# Nanobody substitutions against a DUF4388 domain-containing protein

The target is a DUF4388 domain-containing protein from unclassified Planctomycetota.

Target sequence, possibly a single domain: MPTLTRTAPALALDTEALYDLLMTAQTADKVTLLFRDGRILTGALLFNHFKGTGRLINVEEESSLDFAIGELRDVKL

Starting nanobody, numbered sequentially along the chain: QLQLVESGGGLVQAGGSMRLSCAASRNIGGLNMGWHRQAPGKQRELVAKILLLGTRYADSVKGRFTISRDNTKNTVYLQMNSLKVEDTAVYYCAAGDPETFKFYWGQGTQVTVSS

Predicted structure:
């Protein structure tokens, strides 16, 4: 019988795949970031591709979050 | 620390053309530049943006609007062709700085398309 996997974390994309998604996501109106710690946040993206860091901006709530690419599991457009 | 001033708006007949300009107070190289618009009673929406890696347009304006930039003049343009009444809105220039993560808005310019 397969043991439960509902506590297993979702597999993270590797750094190269995340980088490619973030480069593409810069042209999107909004992006959704899935964090390794389980947070899921949506907003406008500013991405510094030299440093591998970014800011996700929720204009409607006047809030923002800074992140490093290593904190991410996935990026959805 | 960055000021954006839109110009070129006004009244235009449907089917006509108009070019908006956005003058920046300093060098815009490396910035993510864009145009947004807000029609009465609606949320502000992205119209077009331009960054080093490319451009993006809202589906409603593809093929009719063109964003461009002249870094030597610190200016971004929006060429609007085949204008429709539904393009009536206040158009805002926007800039995002991926190094400082600051985001800037202009004061807006009114575009009114009459039938």
């Amino acid at each position: 019988m397969p043991t439960l996997t509902r506590t297993a974390p979702a597999l993270a994309l590797d750094t190269e795949a995340l980088y490619d998604l973030l480069m593409t996501a810069q042209t999107a109106d909004k992006v959704t970031l899935l964090f390794r710690d389980g947070r899921i946040l949506t907003g406008a993206l500013l991405f510094n591709h030299f440093k591998g860091t970014g800011r996700l901006i929720n204009v409607e709530e006047e809030s923002s979050l800074d992140f490093a690419i290593g904190e991410l599991r996935d990026v959805k457009l | 620390q960055l000021q954006l001033v839109e110009s070129g708006g006004g009244l235009v007949q449907a089917g006509g053309s108009m070019r908006l300009s956005c003058a920046a107070s300093r060098n815009i190289g490396g910035l993510n530049m864009g145009w947004h618009r807000q029609a009465p009673g609606k949320q502000r929406e992205l119209v077009a943006k331009i960054l080093l890696l490319g451009t993006r347009y809202a589906d409603s304006v593809k093929g009719r609007f063109t964003i461009s930039r002249d870094n030597t003049k610190n200016t971004v343009y929006l060429q609007m062709n085949s204008l429709k009444v539904e393009d009536t809105a206040v158009y805002y220039c926007a800039a995002g700085d991926p190094e400082t993560f600051k985001f800037y808005w202009g004061q807006g310019t009114q575009v009114t398309v009459s039938s």

Every structure here is computed, and every verdict on binding comes from a prediction of the interface rather than a measurement.

## The binder's CDR2 and CDR3 loops

The starting nanobody, our first working design, has no dependable placement on the target, so its contacts are unknown. Do Leu51→Phe in CDR2 and Pro98→Asn in CDR3 together weaken or strengthen its predicted grip?

They weaken it, and are dropped. The placement remains uncertain, so contacts cannot explain the loss.

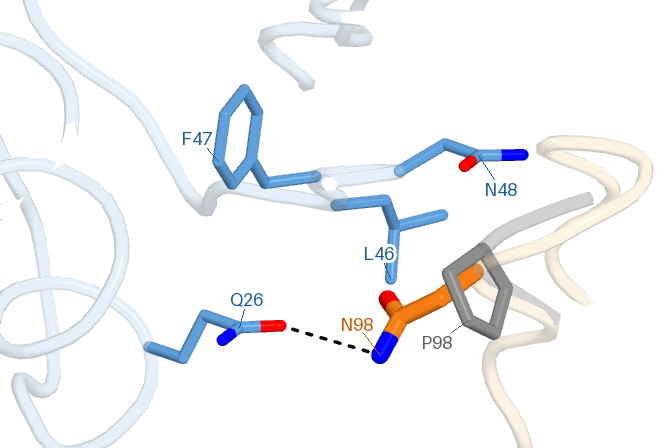
Binder Pro98→Asn, with the old side chain gray, the new one orange, and target Gln26, Leu46, Phe47 and Asn48 blue. Here and below, any dashes link polar atoms that lie close in one sampled model; the text counts only contacts that most of the models share.

How does a design with binder substitutions Arg56→His in CDR2 and Gly96→Ile in CDR3 compare with the working design in predicted affinity?

It falls short and is set aside. There is still no reliable interface to inspect, and either substitution could be responsible.

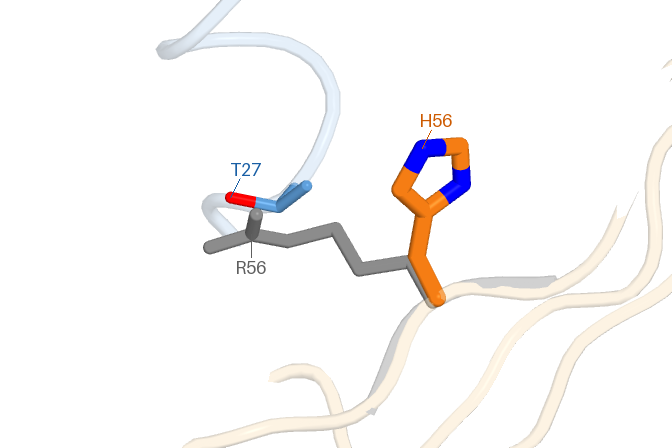
Binder Arg56→His near target Thr27, with the old binder laid onto the new pose.

What is Lys49→Asp, which reverses a charge in the binder's CDR2, likely to do to binding?

It is predicted to diminish it, so lysine stays. Length or positive charge may matter here, though neither model offers trustworthy contacts to support that.

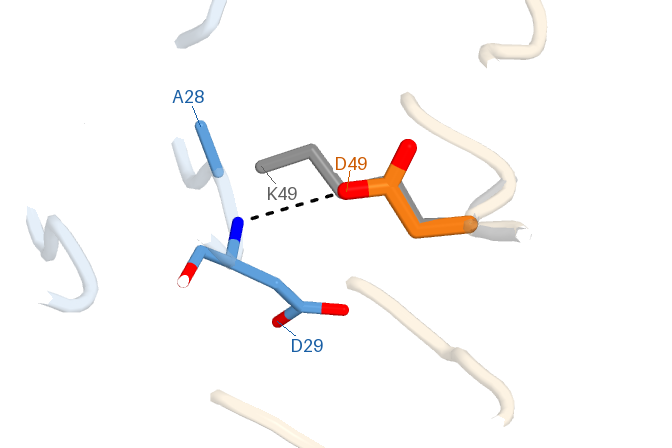
Binder Lys49→Asp near target Ala28 and Asp29, with the old binder laid onto the new pose.

Does Leu53→Phe, which puts an aromatic ring into the binder's CDR2, favor binding or disfavor it?

Neither, it seems: predicted binding is about the same. The placement is still unresolved, and the working design keeps leucine.

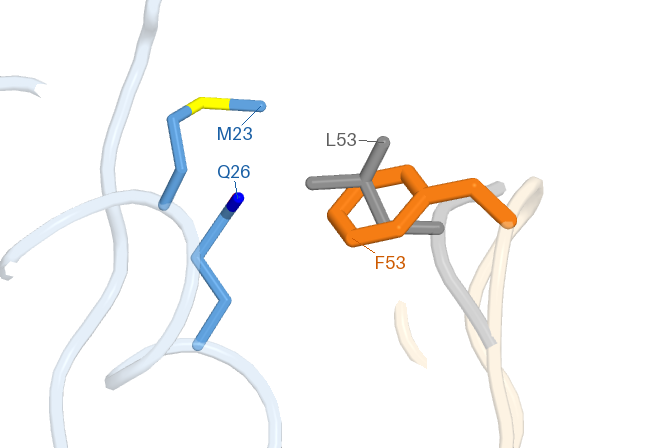
Binder Leu53→Phe with target Met23 and Gln26.

Does Lys102→Gly, which removes a long, charged side chain from the binder's CDR3, weaken or strengthen the predicted grip?

It strengthens it greatly, and this becomes the working design. The nanobody now takes a well-defined position, although Gly102 itself only grazes target Leu46. The gain probably comes from removing an obstructive lysine, or from a loop shape that glycine's flexible backbone allows.

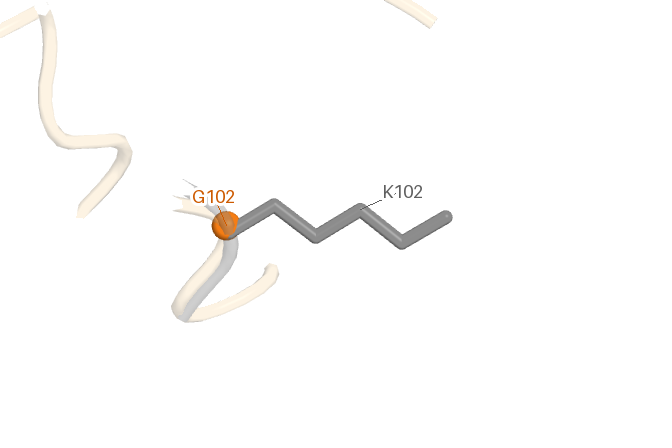
Binder Lys102→Gly, with no target residue close enough to be drawn.

## Around the target's Gln26, Thr27 and Ala28

Binder Lys49 hydrogen-bonds to the backbone of target Gln26 and Ala28, while binder Gly96 brushes target Leu46. How does a design with Lys49→Tyr and Gly96→Thr compare in predicted affinity?

It falls far short of the working design and has no reliable placement. Lysine's amine suits the carbonyl oxygens exposed where a helix ends, and tyrosine probably cannot reproduce those bonds. The threonine may also contribute to the loss.

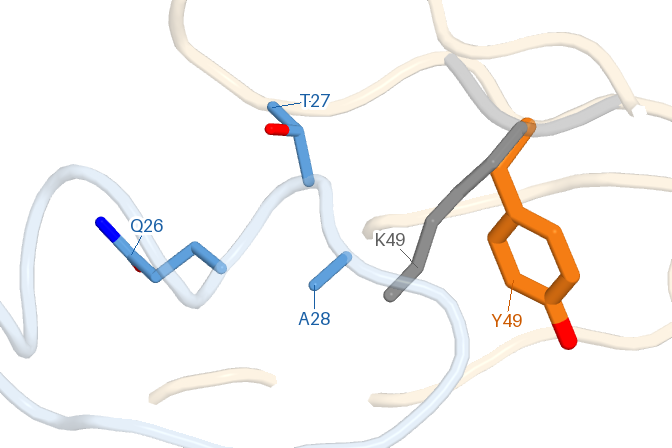
Binder Lys49→Tyr, laid onto the earlier design's pose, with target Gln26, Thr27 and Ala28.

Binder Arg56 rests against target Thr27 and Ala28, and Asp97 in CDR3 lightly contacts target Leu46. What are Arg56→Gln and Asp97→Leu likely to do to binding?

They are predicted to diminish it sharply, and neither is kept. The placement becomes uncertain. Losing arginine's packing or replacing a charged loop residue with a hydrophobic one could explain this, but the pair cannot be separated.

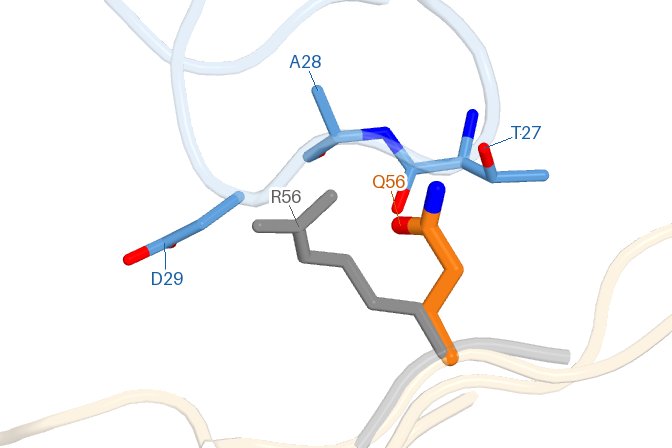
Binder Arg56→Gln, laid onto the earlier design's pose, with target Thr27, Ala28 and Asp29.

Binder Leu51 lies against target Gln26 and Thr27. Does Leu51→Trp favor binding or disfavor it?

It strongly disfavors predicted binding, so leucine stays. The model no longer settles on an interface, which suggests that the broad, rigid indole does not fit where leucine meets the helix.

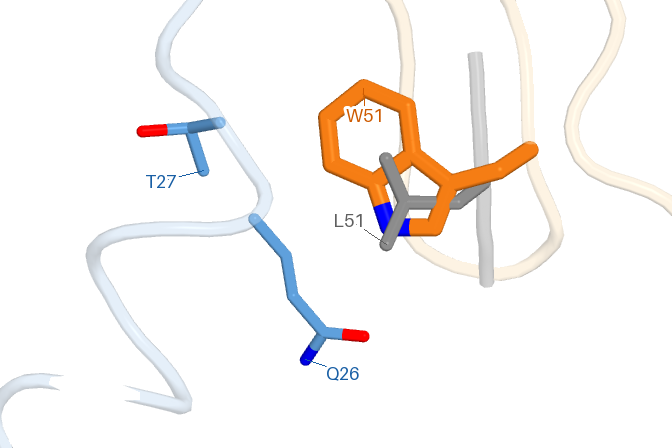
Binder Leu51→Trp with target Gln26 and Thr27.

## The target's strands

In CDR3, Phe101 sits against target Leu46, Asn48, Thr53, Gly54 and Arg55, and its backbone hydrogen-bonds to that arginine. Binder Phe103 covers target Ile57. Do Phe101→Glu and Phe103→Val weaken or strengthen the predicted grip?

They weaken it severely, and both rings are retained. The variant has no dependable placement. Glutamate is costly to bury and valine covers less surface, so either could undermine packing on the strands.

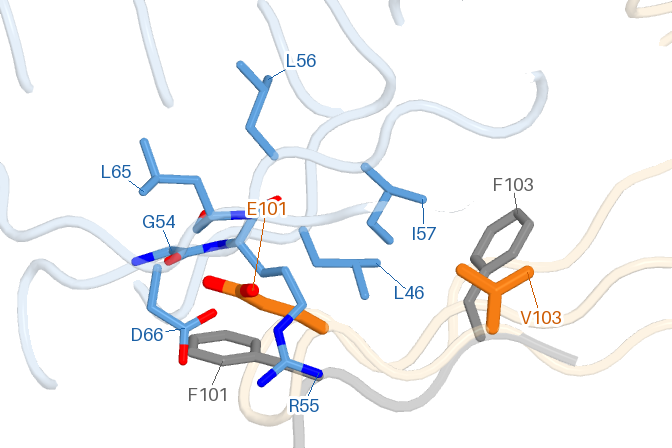
Binder Phe101→Glu and Phe103→Val, laid onto the earlier design's pose, with target Leu46, Gly54, Arg55, Leu56, Ile57, Leu65 and Asp66.

Binder Gly96 makes only glancing contact with target Leu46. How does the Gly96→Tyr design compare with the working design in predicted affinity?

It falls far short, and its interface is unresolved. There may be little room for a side chain here. That would fit the isoleucine and threonine designs too, although only tyrosine is tested alone.

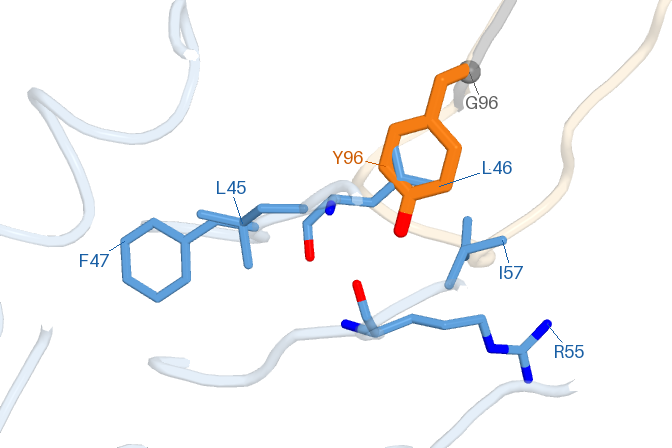
Binder Gly96→Tyr, laid onto the earlier design's pose, with target Leu45, Leu46, Phe47, Arg55 and Ile57.

Binder Pro98 skims target Leu46, Phe47 and Asn48, while binder Phe101 occupies its patch around target Gly54. What are Pro98→Ser and Phe101→Tyr likely to do to binding?

They are predicted to diminish it greatly and are dropped. Yet Ser98 hydrogen-bonds to the backbone of target Phe47. Tyr101 keeps phenylalanine's contacts and adds bonds to the backbone of target Thr53 and Gly54 and to that threonine's side chain. These contacts do not explain the loss. Perhaps burying hydroxyls or giving up proline's rigidity costs more than the bonds return.

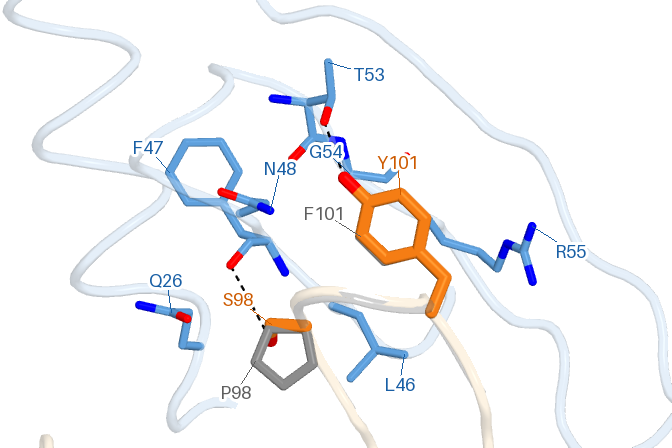
Binder Phe101→Tyr and Pro98→Ser with target Gln26, Leu46, Phe47, Asn48, Thr53, Gly54 and Arg55.

Asn32, in the binder's CDR1, just reaches target Leu45 and Leu46. Does Asn32→Tyr favor binding or disfavor it?

It heavily disfavors predicted binding, and asparagine stays. A ring might seem suited to two leucines, but the placement becomes unreliable, possibly because there is too little space for it.

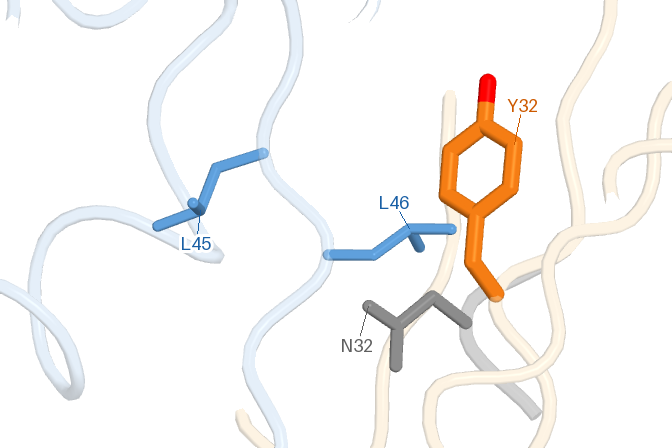
Binder Asn32→Tyr with target Leu45 and Leu46.

In CDR3, Glu99 grazes target Asn48 and Gly102 grazes target Leu46. Do Glu99→Lys and Gly102→Glu weaken or strengthen the predicted grip?

They weaken it greatly, leaving no clear interface, and neither is kept. Glutamate at binder position 102 may recreate the problem lysine posed there, though the charge reversal at 99 could also matter.

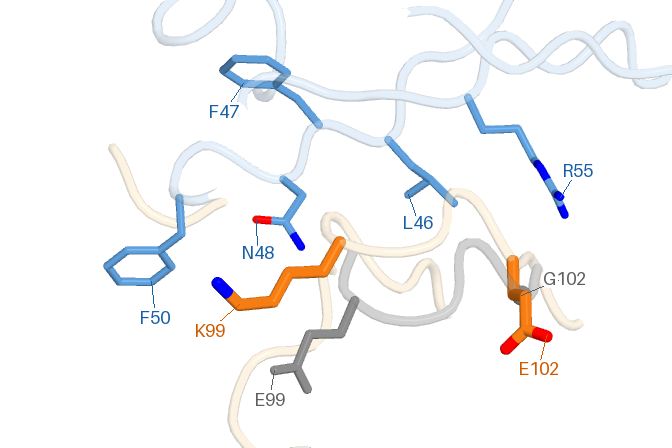
Binder Gly102→Glu and Glu99→Lys, laid onto the earlier design's pose, with target Leu46, Phe47, Asn48, Phe50 and Arg55.

Binder Phe101 spans target Leu46, Asn48 and Thr53 through Arg55. How does a design with only Phe101→Ile compare in predicted affinity?

It falls far short of the working design and cannot be placed with confidence. Hydrophobicity alone seems insufficient. A flat ring can probably lie over target Gly54, which has no side chain, in a way that branched isoleucine cannot.

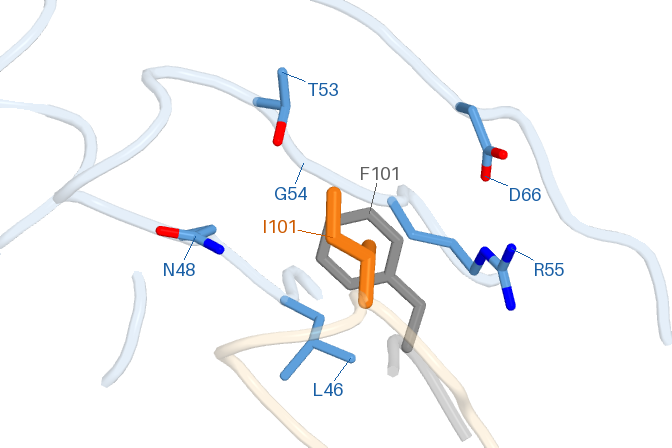
Binder Phe101→Ile with target Leu46, Asn48, Thr53, Gly54, Arg55 and Asp66.

## The target's helix end and Ile57

Binder Lys49 donates hydrogen bonds to the backbone of target Gln26 and Ala28. What is Lys49→His likely to do to binding?

It is predicted to diminish it sharply, and the defined placement is lost. Histidine is shorter and mostly neutral. Together with the aspartate and tyrosine designs, this suggests a need for the reach and positive charge of lysine, which stays.

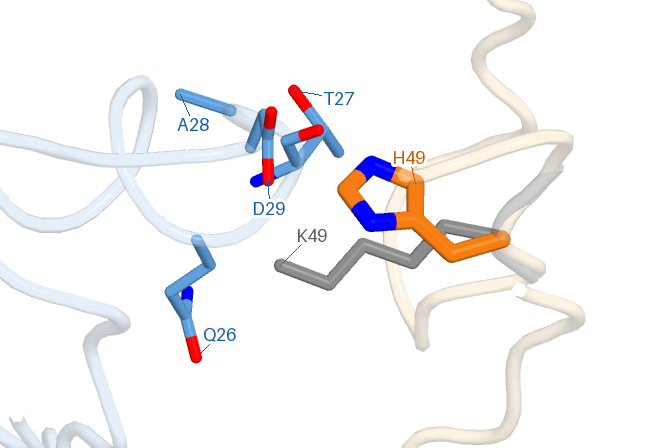
Binder Lys49→His, laid onto the earlier design's pose, with target Gln26, Thr27, Ala28 and Asp29.

Binder Leu53 leans on target Gln26, and binder Glu99 brushes target Asn48. Do Leu53→Ile and Glu99→Gln favor binding or disfavor it?

They favor predicted binding, and both enter the working design. Ile53 contacts target Gln26 and Thr27, while binder Leu51 loses its contact with that threonine. Gln99 still only brushes target Asn48. Isoleucine may fit the helix better, or removing a negative charge may help; neither substitution can be credited alone.

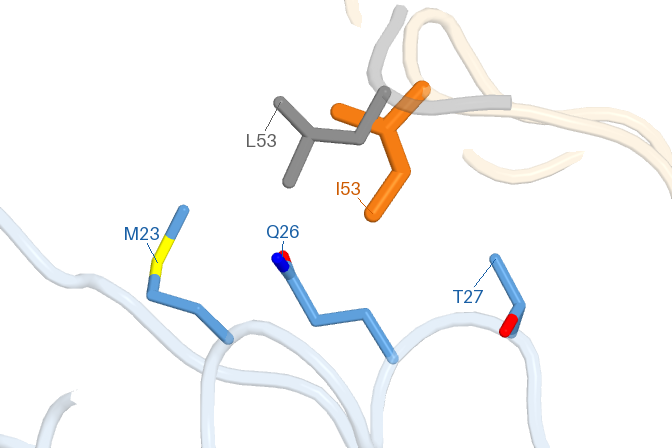
Binder Leu53→Ile with target Met23, Gln26 and Thr27.

Binder Phe103 rests on target Ile57. Does Phe103→Asn weaken or strengthen the predicted grip?

It weakens it severely, so phenylalanine stays. No reliable interface remains, probably because a small polar amide cannot cover the hydrophobic isoleucine. The earlier design with valine here is also consistent with a need for a large nonpolar group.

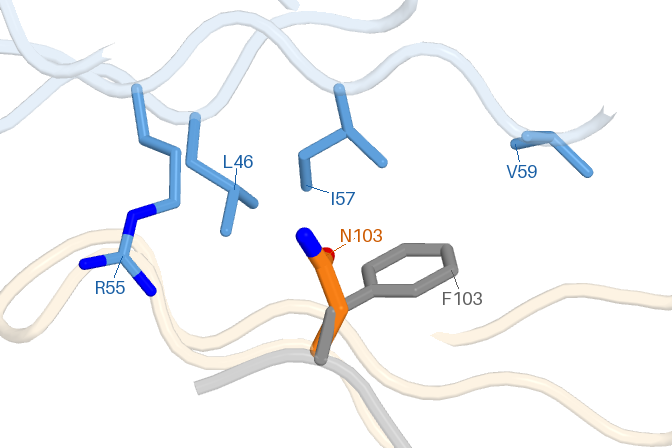
Binder Phe103→Asn, laid onto the earlier design's pose, with target Leu46, Arg55, Ile57 and Val59.

Binder Ile53 nestles against target Gln26 and Thr27. How does the Ile53→Tyr design compare with the working design in predicted affinity?

It falls short and is set aside. Tyr53 makes no consistent target contact, although binder Leu51 regains target Thr27. A compact aliphatic side chain seems to fit better. Phenylalanine's neutral result here says little about fit, since that design has no settled placement.

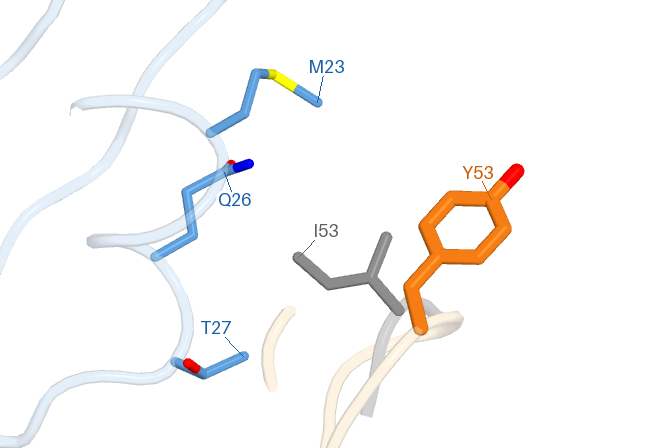
Binder Ile53→Tyr with target Met23, Gln26 and Thr27.

Binder Arg56 lies along target Thr27 and Ala28. What is Arg56→Asn likely to do to binding?

It is predicted to enhance it, and joins the working design. Asn56 hydrogen-bonds to the backbone of target Thr27, and this short, directed contact may be worth more than a flexible arginine's packing. Histidine and glutamine appear here only alongside other substitutions, so their own effects are unknown.

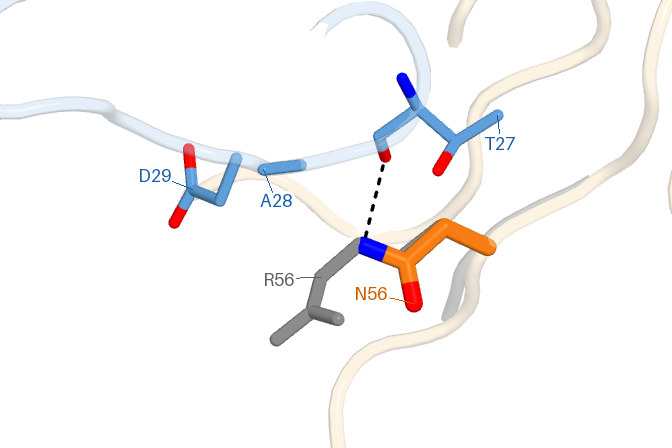
Binder Arg56→Asn with target Thr27, Ala28 and Asp29.

## The whole interface

The best design overall carries Leu53→Ile, Arg56→Asn, Glu99→Gln and Lys102→Gly. It has a confidently modelled interface and is predicted to bind far better than the starting nanobody.

Its sequence: QLQLVESGGGLVQAGGSMRLSCAASRNIGGLNMGWHRQAPGKQRELVAKILLIGTNYADSVKGRFTISRDNTKNTVYLQMNSLKVEDTAVYYCAAGDPQTFGFYWGQGTQVTVSS

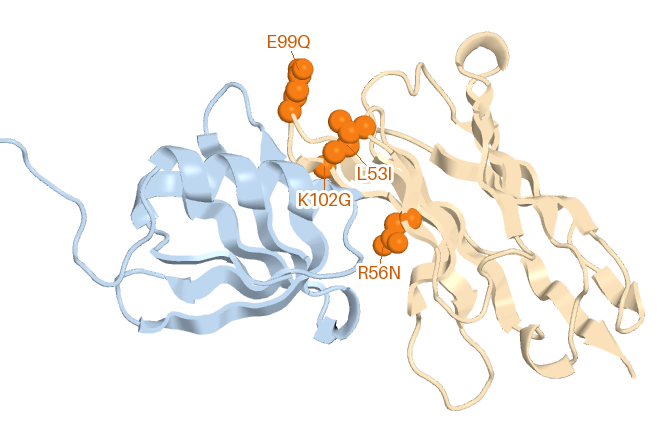
The final complex, with the target pale blue, the binder pale orange, and side chains that differ from the start as orange spheres.

The predictions favor a binder that engages two patches. At the target's helix end, Gln26 to Ala28, they favor hydrogen-bond donors to the backbone: a long, positive lysine at binder position 49 and a short asparagine at 56. Medium aliphatic side chains, Leu51 and Ile53, supply the binder's packing there.

On the target's strands, they favor phenylalanine at binder position 101, over the patch around target Gly54, and at 103, against target Ile57, with glycine between the two. The framework adds contacts that no substitution tests: binder Leu46 against target Asp29, and binder Trp105 against target Val59.

In the binder, the predictions argue against long, charged side chains at 102, bulky rings at 32, 51 and 96, tyrosine at 53, and replacing Lys49, Phe101 or Phe103. They also suggest that a light contact need not mean spare room, and that extra hydrogen bonds need not improve an interface.